# Designing a minibinder against a Pseudomonadota metallophosphoesterase

Target metallophosphoesterase: MAVYAVIADIHGNREALAAVLGLLEERGVRRVACLGDVVGYNADPDECVALVRSRCAAVIAGNHDLIGIGRLGFERCSNKAAYSLKRTRRMLAPQSAEFLAGLPATHVLEESVVLVHGGVRDVQQYMTTPAHILQNAELLRADFPGARICFFGHSHEQKVYEVDGERVRELPAEGTLALDRNRLYFINPGSVDASRKRTAKAAECALLDTLDWSVEFARTRYDAAATEAKAAAFGYRISPLTDRLYTLKRRLARRLAFNA

Starting binder, 90 residues: MDFFDDNDDGKMNFDDILEIMKMLQIYTENSNPDSEDDFTDEEVEEMKQLMLEFIEENAPETGEEEAEAQKEIVREFFRNIRKLRRRKRQ

Structure prediction before any mutation:
């Protein structure tokens, strides 16, 4: 029985990923599960793929990974995501693309811990409300009847939802939380990449203890200034003018589709 | 849908401006002037200015002579769009 570290939403942020992996090494945590979005937004996709390949025991695909290799389009992502992922598509090394292409959509740890990126059946769904959680609890029971925990990412926020029948309540995602083996939990470990956070720039993760049946929420600082400088220098950050042009193009495409 | 070219290196260039202008031309040819969703004259002027600003921002990389040629293409396009919109309202 082991402690699993659960990470998500790395987004090509080598500095943040290295900091989280260093924290886990100091804690003696060797089993790492990654909920995907290894690439997108930031300038080190290949380096992050290499670290994930070598350090993670389980990895699933996120929407940015699938967009980055051309299996999903840009229709359901932001202008910032689209802009950075077009560069990722061009620059991603073949062996990195091959690794991402081989990733499963879901994975099960210890028979009862399910890993998804977004929603249970929709990699691009944000699960941000109790209603979303209840809907996905139904899907989870149908697809993974033994599930007791569903880890999910995509929204970049550390969250814990407890499901008891048709009731859903949000619990504090801080410190160590003892879980009830008779209840179902939806847990977001937060994001490794903090470049979209307005306040503290800390890489986030969760630690699942399968013996104690508990989850601990952890975070560690990283050199965010270095991440931002590199992303800007290598053309991963959309300018305000380009953002406005992307918005215009989307408006026109919507109008053309509506008139057709 | 052709929102973003798969061969795009992540940087928008003048070919993207041409594509947006083509989309606007097609929309304008088929639009209903009585629609509440039609663009206003102010919005059309804003689109023109946005494209001119983009070209000017990239002028150091593209070269001053080429940038000025690109701006004239945009100006001529929007002159034609204005004529078409006026004709449809008559």
């Amino acid at each position: 029985m082991a402690v699993y570290a659960v990470i998500a939403d790395i987004h090509g942020n080598r500095e943040a990923l290295a900091a989280v992996l260093g924290l886990l090494e100091e804690r003696g945590v060797r089993r790492v599960a990654c909920l995907g979005d290894v690439v997108g937004y930031n300038a080190d996709p290949d380096e992050c793929v290499a670290l994930v390949r070598s350090r993670c025991a389980a990895v699933i695909a996120g929407n940015h990974d699938l967009i980055g290799i051309g299996r999903l389009g840009f229709e359901r992502c932001s202008n910032k995501a689209a802009y950075s992922l077009k560069r990722t598509r061009r620059m991603l090394a073949p062996q990195s693309a091959e690794f991402l292409a081989g990733l499963p959509a879901t994975h099960v740890l210890e028979e009862s811990v399910v890993l998804v990126h977004g929603g249970v059946r929709d990699v691009q769904q944000y699960m941000t409300t109790p209603a979303h959680i209840l809907q996905n609890a139904e899907l989870l029971r149908a697809d993974f009847p033994g599930a007791r925990i569903c880890f999910f990412g995509h929204s970049h926020e550390q969250k814990v939802y407890e499901v008891d029948g048709e009731r859903v309540r949000e619990l504090p995602a801080e410190g160590t939380l003892a879980l009830d083996r008779n209840r179902l939990y939806f847990i977001n470990p937060g994001s490794v990449d903090a470049s979209r956070k307005r306040t503290a720039k800390a890489a986030e993760c969760a630690l699942l203890d399968t013996l104690d049946w508990s989850v601990e929420f952890a975070r560690t600082r990283y050199d965010a200034a270095a991440t931002e400088a590199k992303a800007a220098a290598f053309g991963y950050r959309i300018s305000p003018l380009t953002d406005r042009l992307y918005t215009l193009k989307r408006r026109l495409a919507r109008r053309l589709a509506f008139n057709a | 849908m052709d929102f973003f070219d798969d061969n795009d290196d992540g940087k928008m260039n003048f070919d993207d401006i041409l594509e947006i202008m083509k989309m606007l031309q097609i929309y304008t040819e088929n639009s209903n002037p009585d629609s509440e969703d039609d663009f206003t004259d102010e919005e059309v002027e804003e689109m023109k200015q946005l494209m001119l600003e983009f070209i000017e921002e990239n002028a150091p990389e593209t070269g001053e002579e080429e940038a000025e040629a690109q701006k004239e293409i945009v100006r001529e396009f929007f002159r034609n769009i204005r004529k078409l919109r006026r004709r449809k309202r008559q």

The site centres on a target helix running from L241 to N259, where leucines lie among arginines and lysines. Beside it is a patch containing F74, N79, A82, Y83 and K86. The binder meets this surface with an N-terminal loop, two helices and their connecting loop. Binder residues named here are numbered below 60, and target residues above 70.

All structures and binding outcomes are computed, and none has been measured. Each candidate is built from, and compared with, the best design so far, called the parent.

## The N-terminal loop and the helical face

K11E+N30Q seems to help predicted binding. In the binder's loop, K11 only grazes target Y83, whereas E11 packs against that ring, hydrogen bonds to it and forms a salt bridge with R87. Binder F3 also gains contact with Y246. Q30, in helix 1, merely brushes L256 and N259. An acid plausibly suits this basic patch better than lysine, although the pair does not separate the two effects. This candidate becomes the parent.

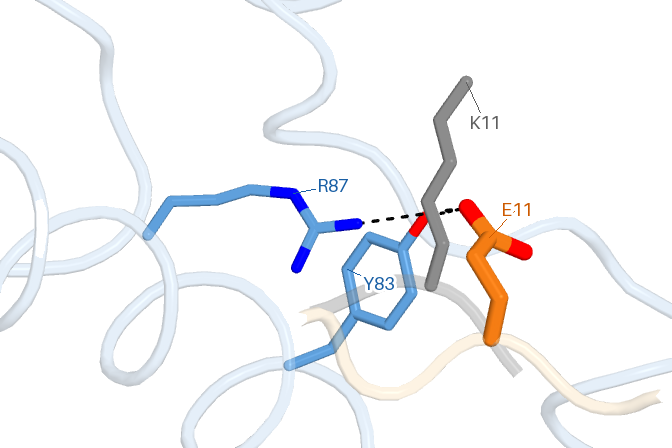
K11E beside target Y83 and R87, with the old side chain gray, the new one orange and target residues blue. The close-ups each come from a single predicted structure, whose polar contacts are dashed; only those that persist from model to model count as bonds in the text.

Consider M51F, in helix 2. Predicted affinity is neither raised nor lowered. The ring packs against target L245 and L248, which methionine hardly reaches, and binder D2 and F4 gain contacts, but Y27 loses its hydrogen bond to R255. Gains and losses may cancel, and M51 stays.

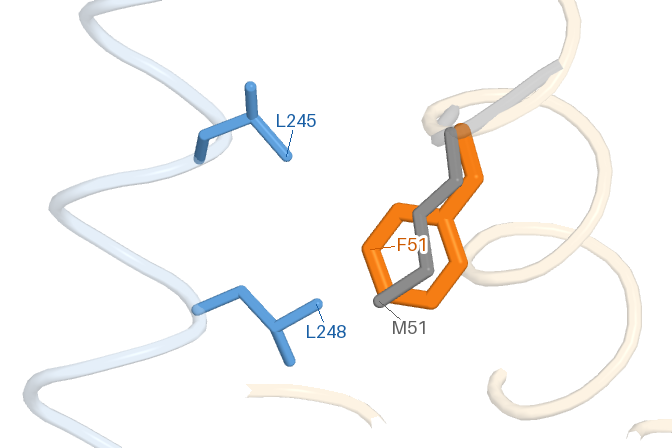
M51F with target L245 and L248.

Here D9E lowers predicted binding. Loop residue D9 takes part in a backbone hydrogen bond with target R87, while E9 only skims R90. Binder M12 gains T242, but F3 leaves Y246. Since the charge is unchanged, the longer side chain may be disturbing the loop's shape. The parent keeps D9.

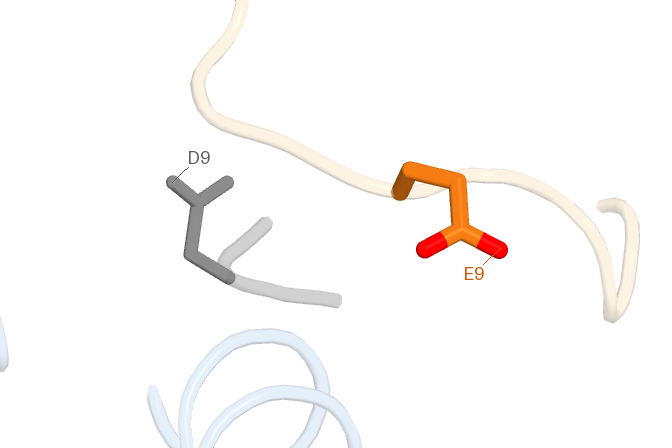
D9E, with the old binder laid onto the new pose and no target residue near enough to draw.

Following I17F+D38A, computed affinity decreases. In helix 1, F17 packs on target L245 as isoleucine does, and connecting-loop position 38 remains at the fringe of R255. The losses lie elsewhere: binder I20 leaves L245, Y27 loses its hydrogen bond to R255, and E53 its salt bridge with R244. The bulkier ring may shift the helices, but neither substitution is tested alone. Both are dropped.

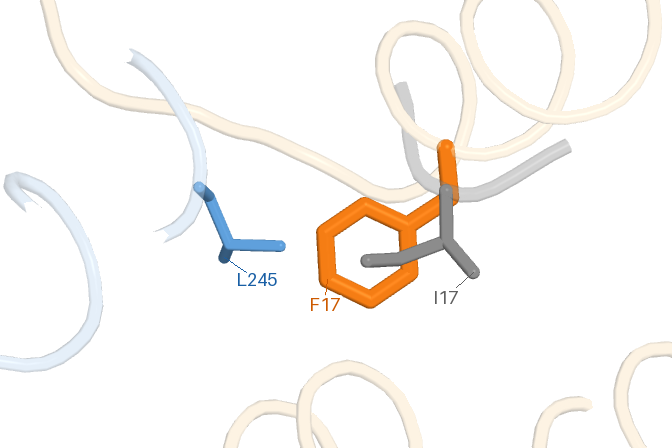
I17F with target L245.

The E19F+E53Q candidate's modelled grip is about as tight as the parent's. Salt bridges disappear from both helices, with target K249 and R244 respectively, yet F19 packs against K249 and Q53 still rests on L241. These charge pairs appear dispensable when packing remains. With nothing gained, the parent stands.

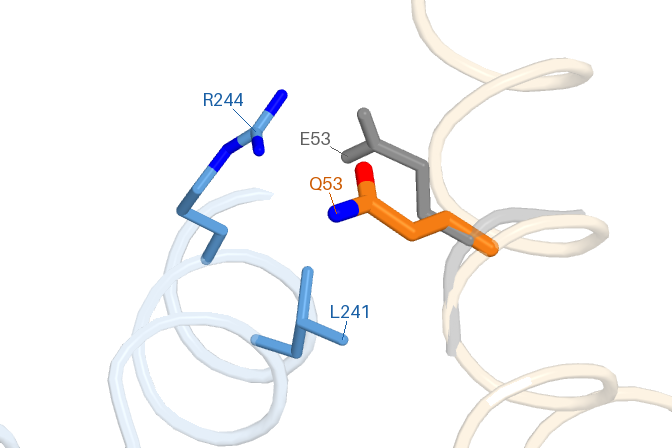
E53Q with target L241 and R244.

## Around target Y83, Y246 and L252

E11A seems to hurt predicted binding. Alanine gives up the hydrogen bond and packing with target Y83 and the salt bridge with R87. A new backbone hydrogen bond between binder F3 and K249 does not compensate. This single substitution shows that the glutamate side chain contributes in the model, and it is retained.

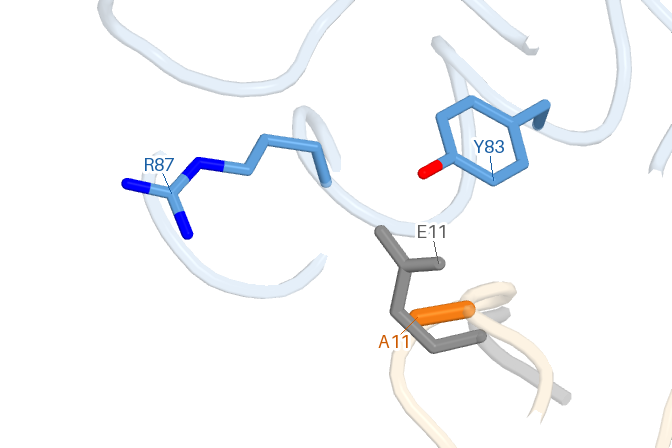
E11A with target Y83 and R87.

Consider F3Q+G10Y, both in the N-terminal loop. Predicted affinity is lowered. Q3 abandons the phenylalanine's packing on target Y246 and R250. Y10 spreads across N79, A82, Y83, K86, I238 and Y246, but the glycine's backbone hydrogen bond to Y246 goes. Binder F4 also leaves F74 and A82, and E11 loses its hydrogen bond to Y83. The tyrosine may gain its contacts at its neighbours' expense, though losing F3 could equally be responsible. Neither is kept.

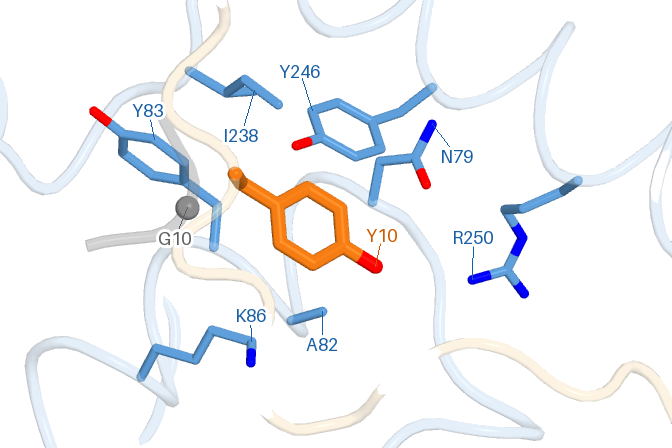
G10Y among target N79, A82, Y83, K86, I238, Y246 and R250.

Here L24M, in helix 1, keeps predicted binding steady. Both side chains pack against target L252, suggesting that either aliphatic shape will serve. The parent keeps leucine.

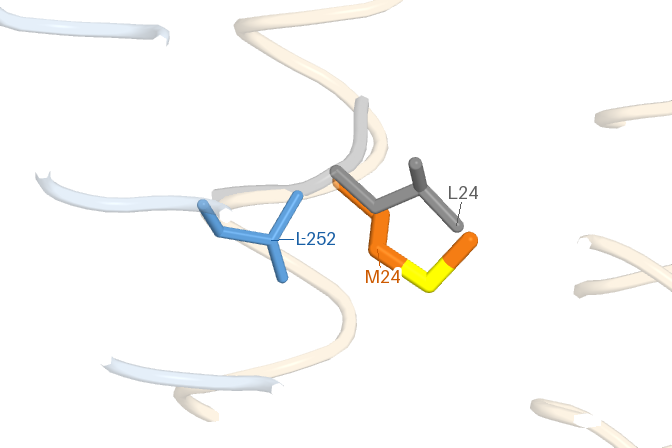
L24M with target L252.

After M12W, computed affinity decreases. Tryptophan preserves this loop position's contacts with target L245 and Y246 and adds T242. However, binder F3 leaves R250, and the backbone hydrogen bonds of D5 with K86 and G10 with Y246 vanish. The rigid indole probably displaces a loop that flexible methionine lets settle, so M12 remains.

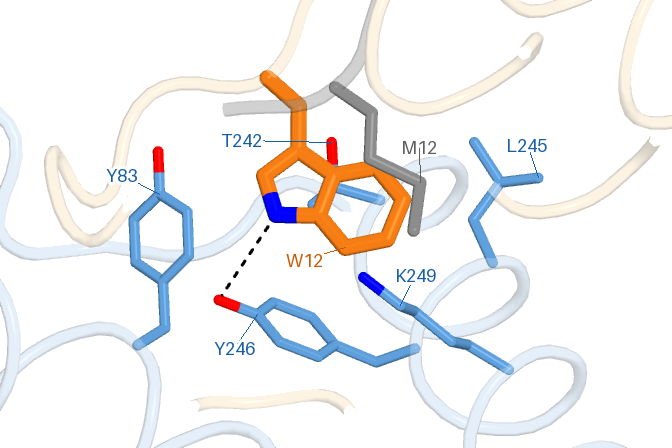
M12W among target Y83, T242, L245, Y246 and K249.

## Helix 2 and the flanking contacts

The L50R candidate's modelled grip is looser than the parent's. L50, in helix 2, packs against target L241, R244 and L245. With arginine the binder adopts a different pose, in which R50 hydrogen bonds to the backbone of L256 and A257 and packs on F258. A positive charge is probably unwelcome among leucines and beside R244. The substitution is discarded.

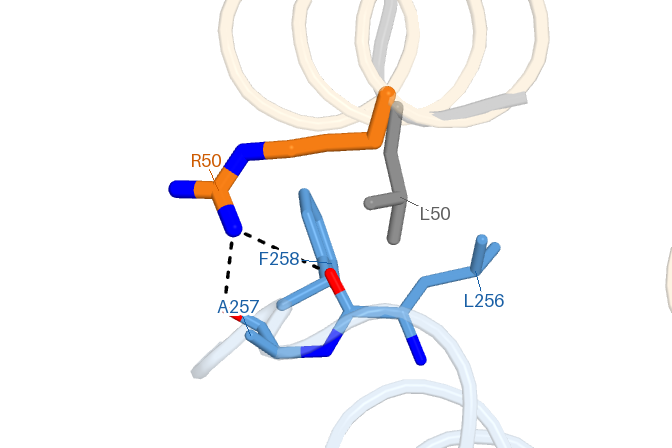
L50R with target L256, A257 and F258, the old binder laid onto the new pose.

M1E seems not to matter for predicted binding. The terminal methionine has no lasting contact, and glutamate only grazes target A257, so little is at stake. M1 stays.

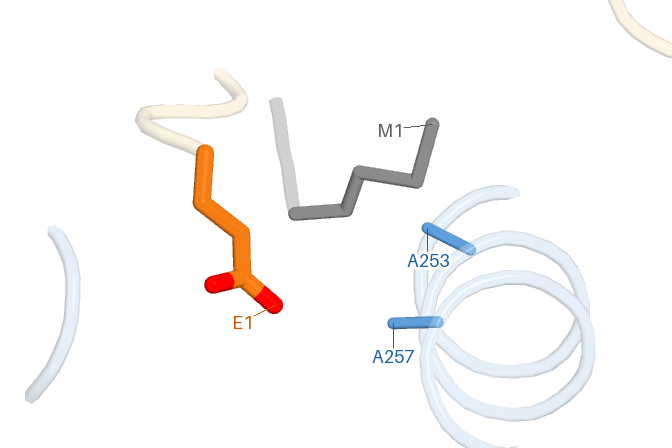
M1E with target A253 and A257.

Consider F4M. Predicted affinity is essentially unchanged. F4 packs on target F74 and A82, whereas methionine lies against N79, A82, Y83, K86 and Y246. Touching more residues brings no evident advantage at this loop position, and F4 is kept.

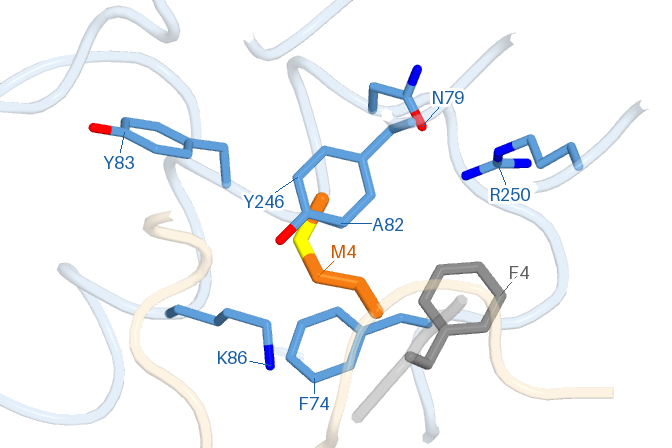
F4M among target F74, N79, A82, Y83, K86, Y246 and R250.

Here Y27S+F39Y leaves predicted binding level. In helix 1, serine surrenders the tyrosine's hydrogen bond to target R255 and most of its contact with R255 and L256. Binder D5 also loses its backbone hydrogen bond with K86. In the connecting loop, Y39 covers R251, L252 and R255 just as phenylalanine does. The contacts do not explain why these losses are tolerated. The parent is unchanged.

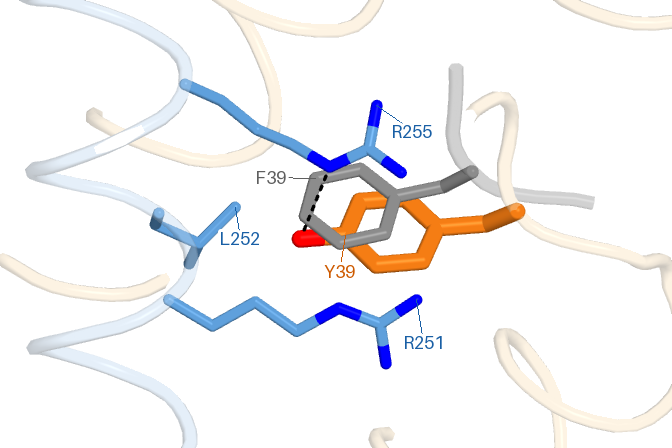
F39Y with target R251, L252 and R255.

## The N79 patch and the leucine-rich helix

Following D6Y, computed affinity increases. D6 scarcely reaches target K86, but tyrosine packs against F74, N79, A82, K86 and Y246 and hydrogen bonds to N79 and R250. The loop rearranges: binder F3 moves from Y246 and R250 to L256, and F4 from F74 to K249 and R250. A ring with a polar tip appears well matched to this mixed surface. This candidate becomes the parent.

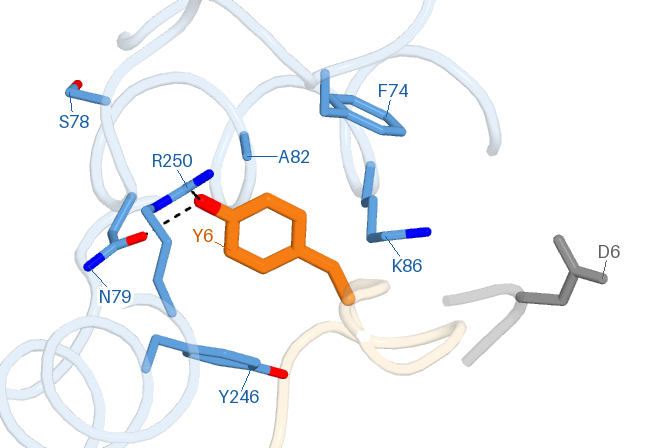
D6Y among target F74, S78, N79, A82, K86, Y246 and R250, the old binder laid onto the new pose.

The E11D candidate's modelled grip is far looser than the parent's. Aspartate keeps the hydrogen bond to target Y83 and even forms a salt bridge with R87, which E11 no longer makes in this parent. However, it does not pack on Y83, and the loop shifts, taking binder Y6 off F74, F3 off L256 and F4 off K249. Since lysine and alanine also pack poorly on Y83, glutamate's fit against the ring probably matters beyond its charge. E11 is retained.

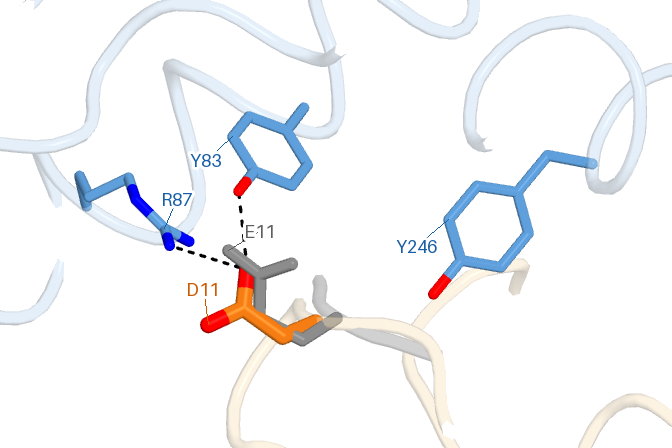
E11D with target Y83, R87 and Y246.

Y6F seems to hurt predicted binding. Phenylalanine still packs on target N79, A82, K86 and Y246, but loses F74 and the hydrogen bonds to N79 and R250. Only the hydroxyl differs, so it probably both bonds to the target and positions the ring. Y6 stays.

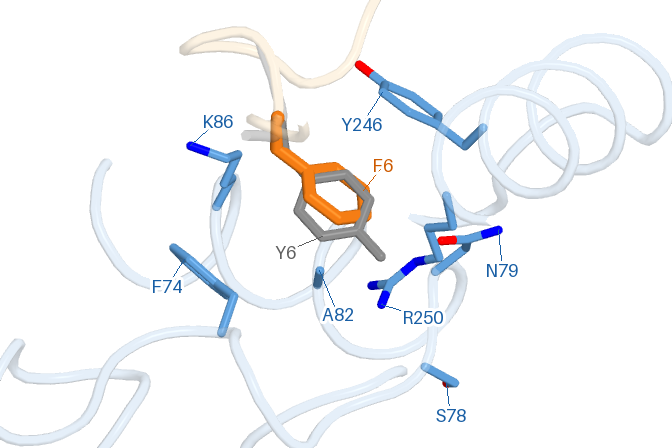
Y6F among target F74, S78, N79, A82, K86, Y246 and R250.

Consider I26F+L50I, one in each helix. Predicted affinity is greatly lowered. F26 packs on target L256 as isoleucine does, while I50 keeps R244 and L245 but loses L241. Binder Y27 also loses its hydrogen bond to R255. Beta-branched isoleucine may fit helix 2 poorly, but these modest changes do not fully explain so large a drop, and neither substitution can be blamed alone. Both are dropped.

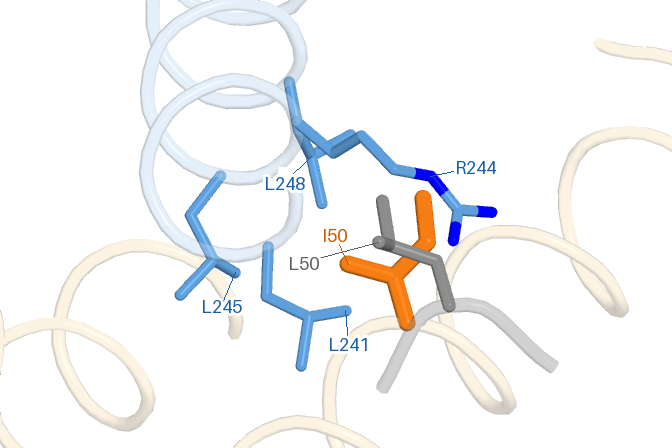
L50I with target L241, R244, L245 and L248.

## The complete interface

The best design carries D6Y+K11E+N30Q. It is predicted to bind far better than the starting binder, and its interface is modelled with confidence.

Final binder: MDFFDYNDDGEMNFDDILEIMKMLQIYTEQSNPDSEDDFTDEEVEEMKQLMLEFIEENAPETGEEEAEAQKEIVREFFRNIRKLRRRKRQ

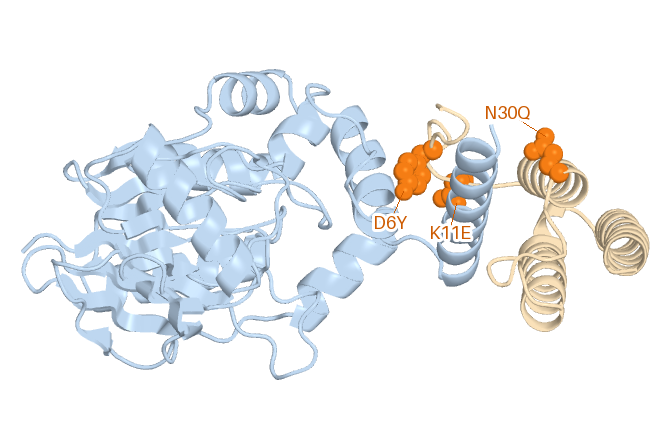
The final complex, with the target pale blue, the binder pale orange and side chains that differ from the start as orange spheres.

The predictions favor a closely fitted N-terminal loop. Binder position 6 does best with tyrosine, whose ring and hydroxyl engage the patch around target N79, Y246 and R250. Position 11 does best with glutamate, which both packs against and hydrogen bonds to Y83. Nearby, the models prefer aspartate to glutamate at 9 and methionine to tryptophan at 12, and give no reason to replace F3 or G10.

Along the target helix, the predictions favor retaining hydrophobic cover. Binder I20, M23, L24, I26, F39, M47, L50 and F54 meet the stripe of leucines from L241 to L256, and no replacement tried at 50 matches leucine. Positions 1, 4, 24 and 51 tolerate the substitutions tried, as do the pairs 19 with 53 and 27 with 39. The changes to avoid are a positive charge at 50, a shorter side chain at 11, loss of the hydroxyl at 6, and bulk that adds contacts while breaking the loop's hydrogen bonds with the target.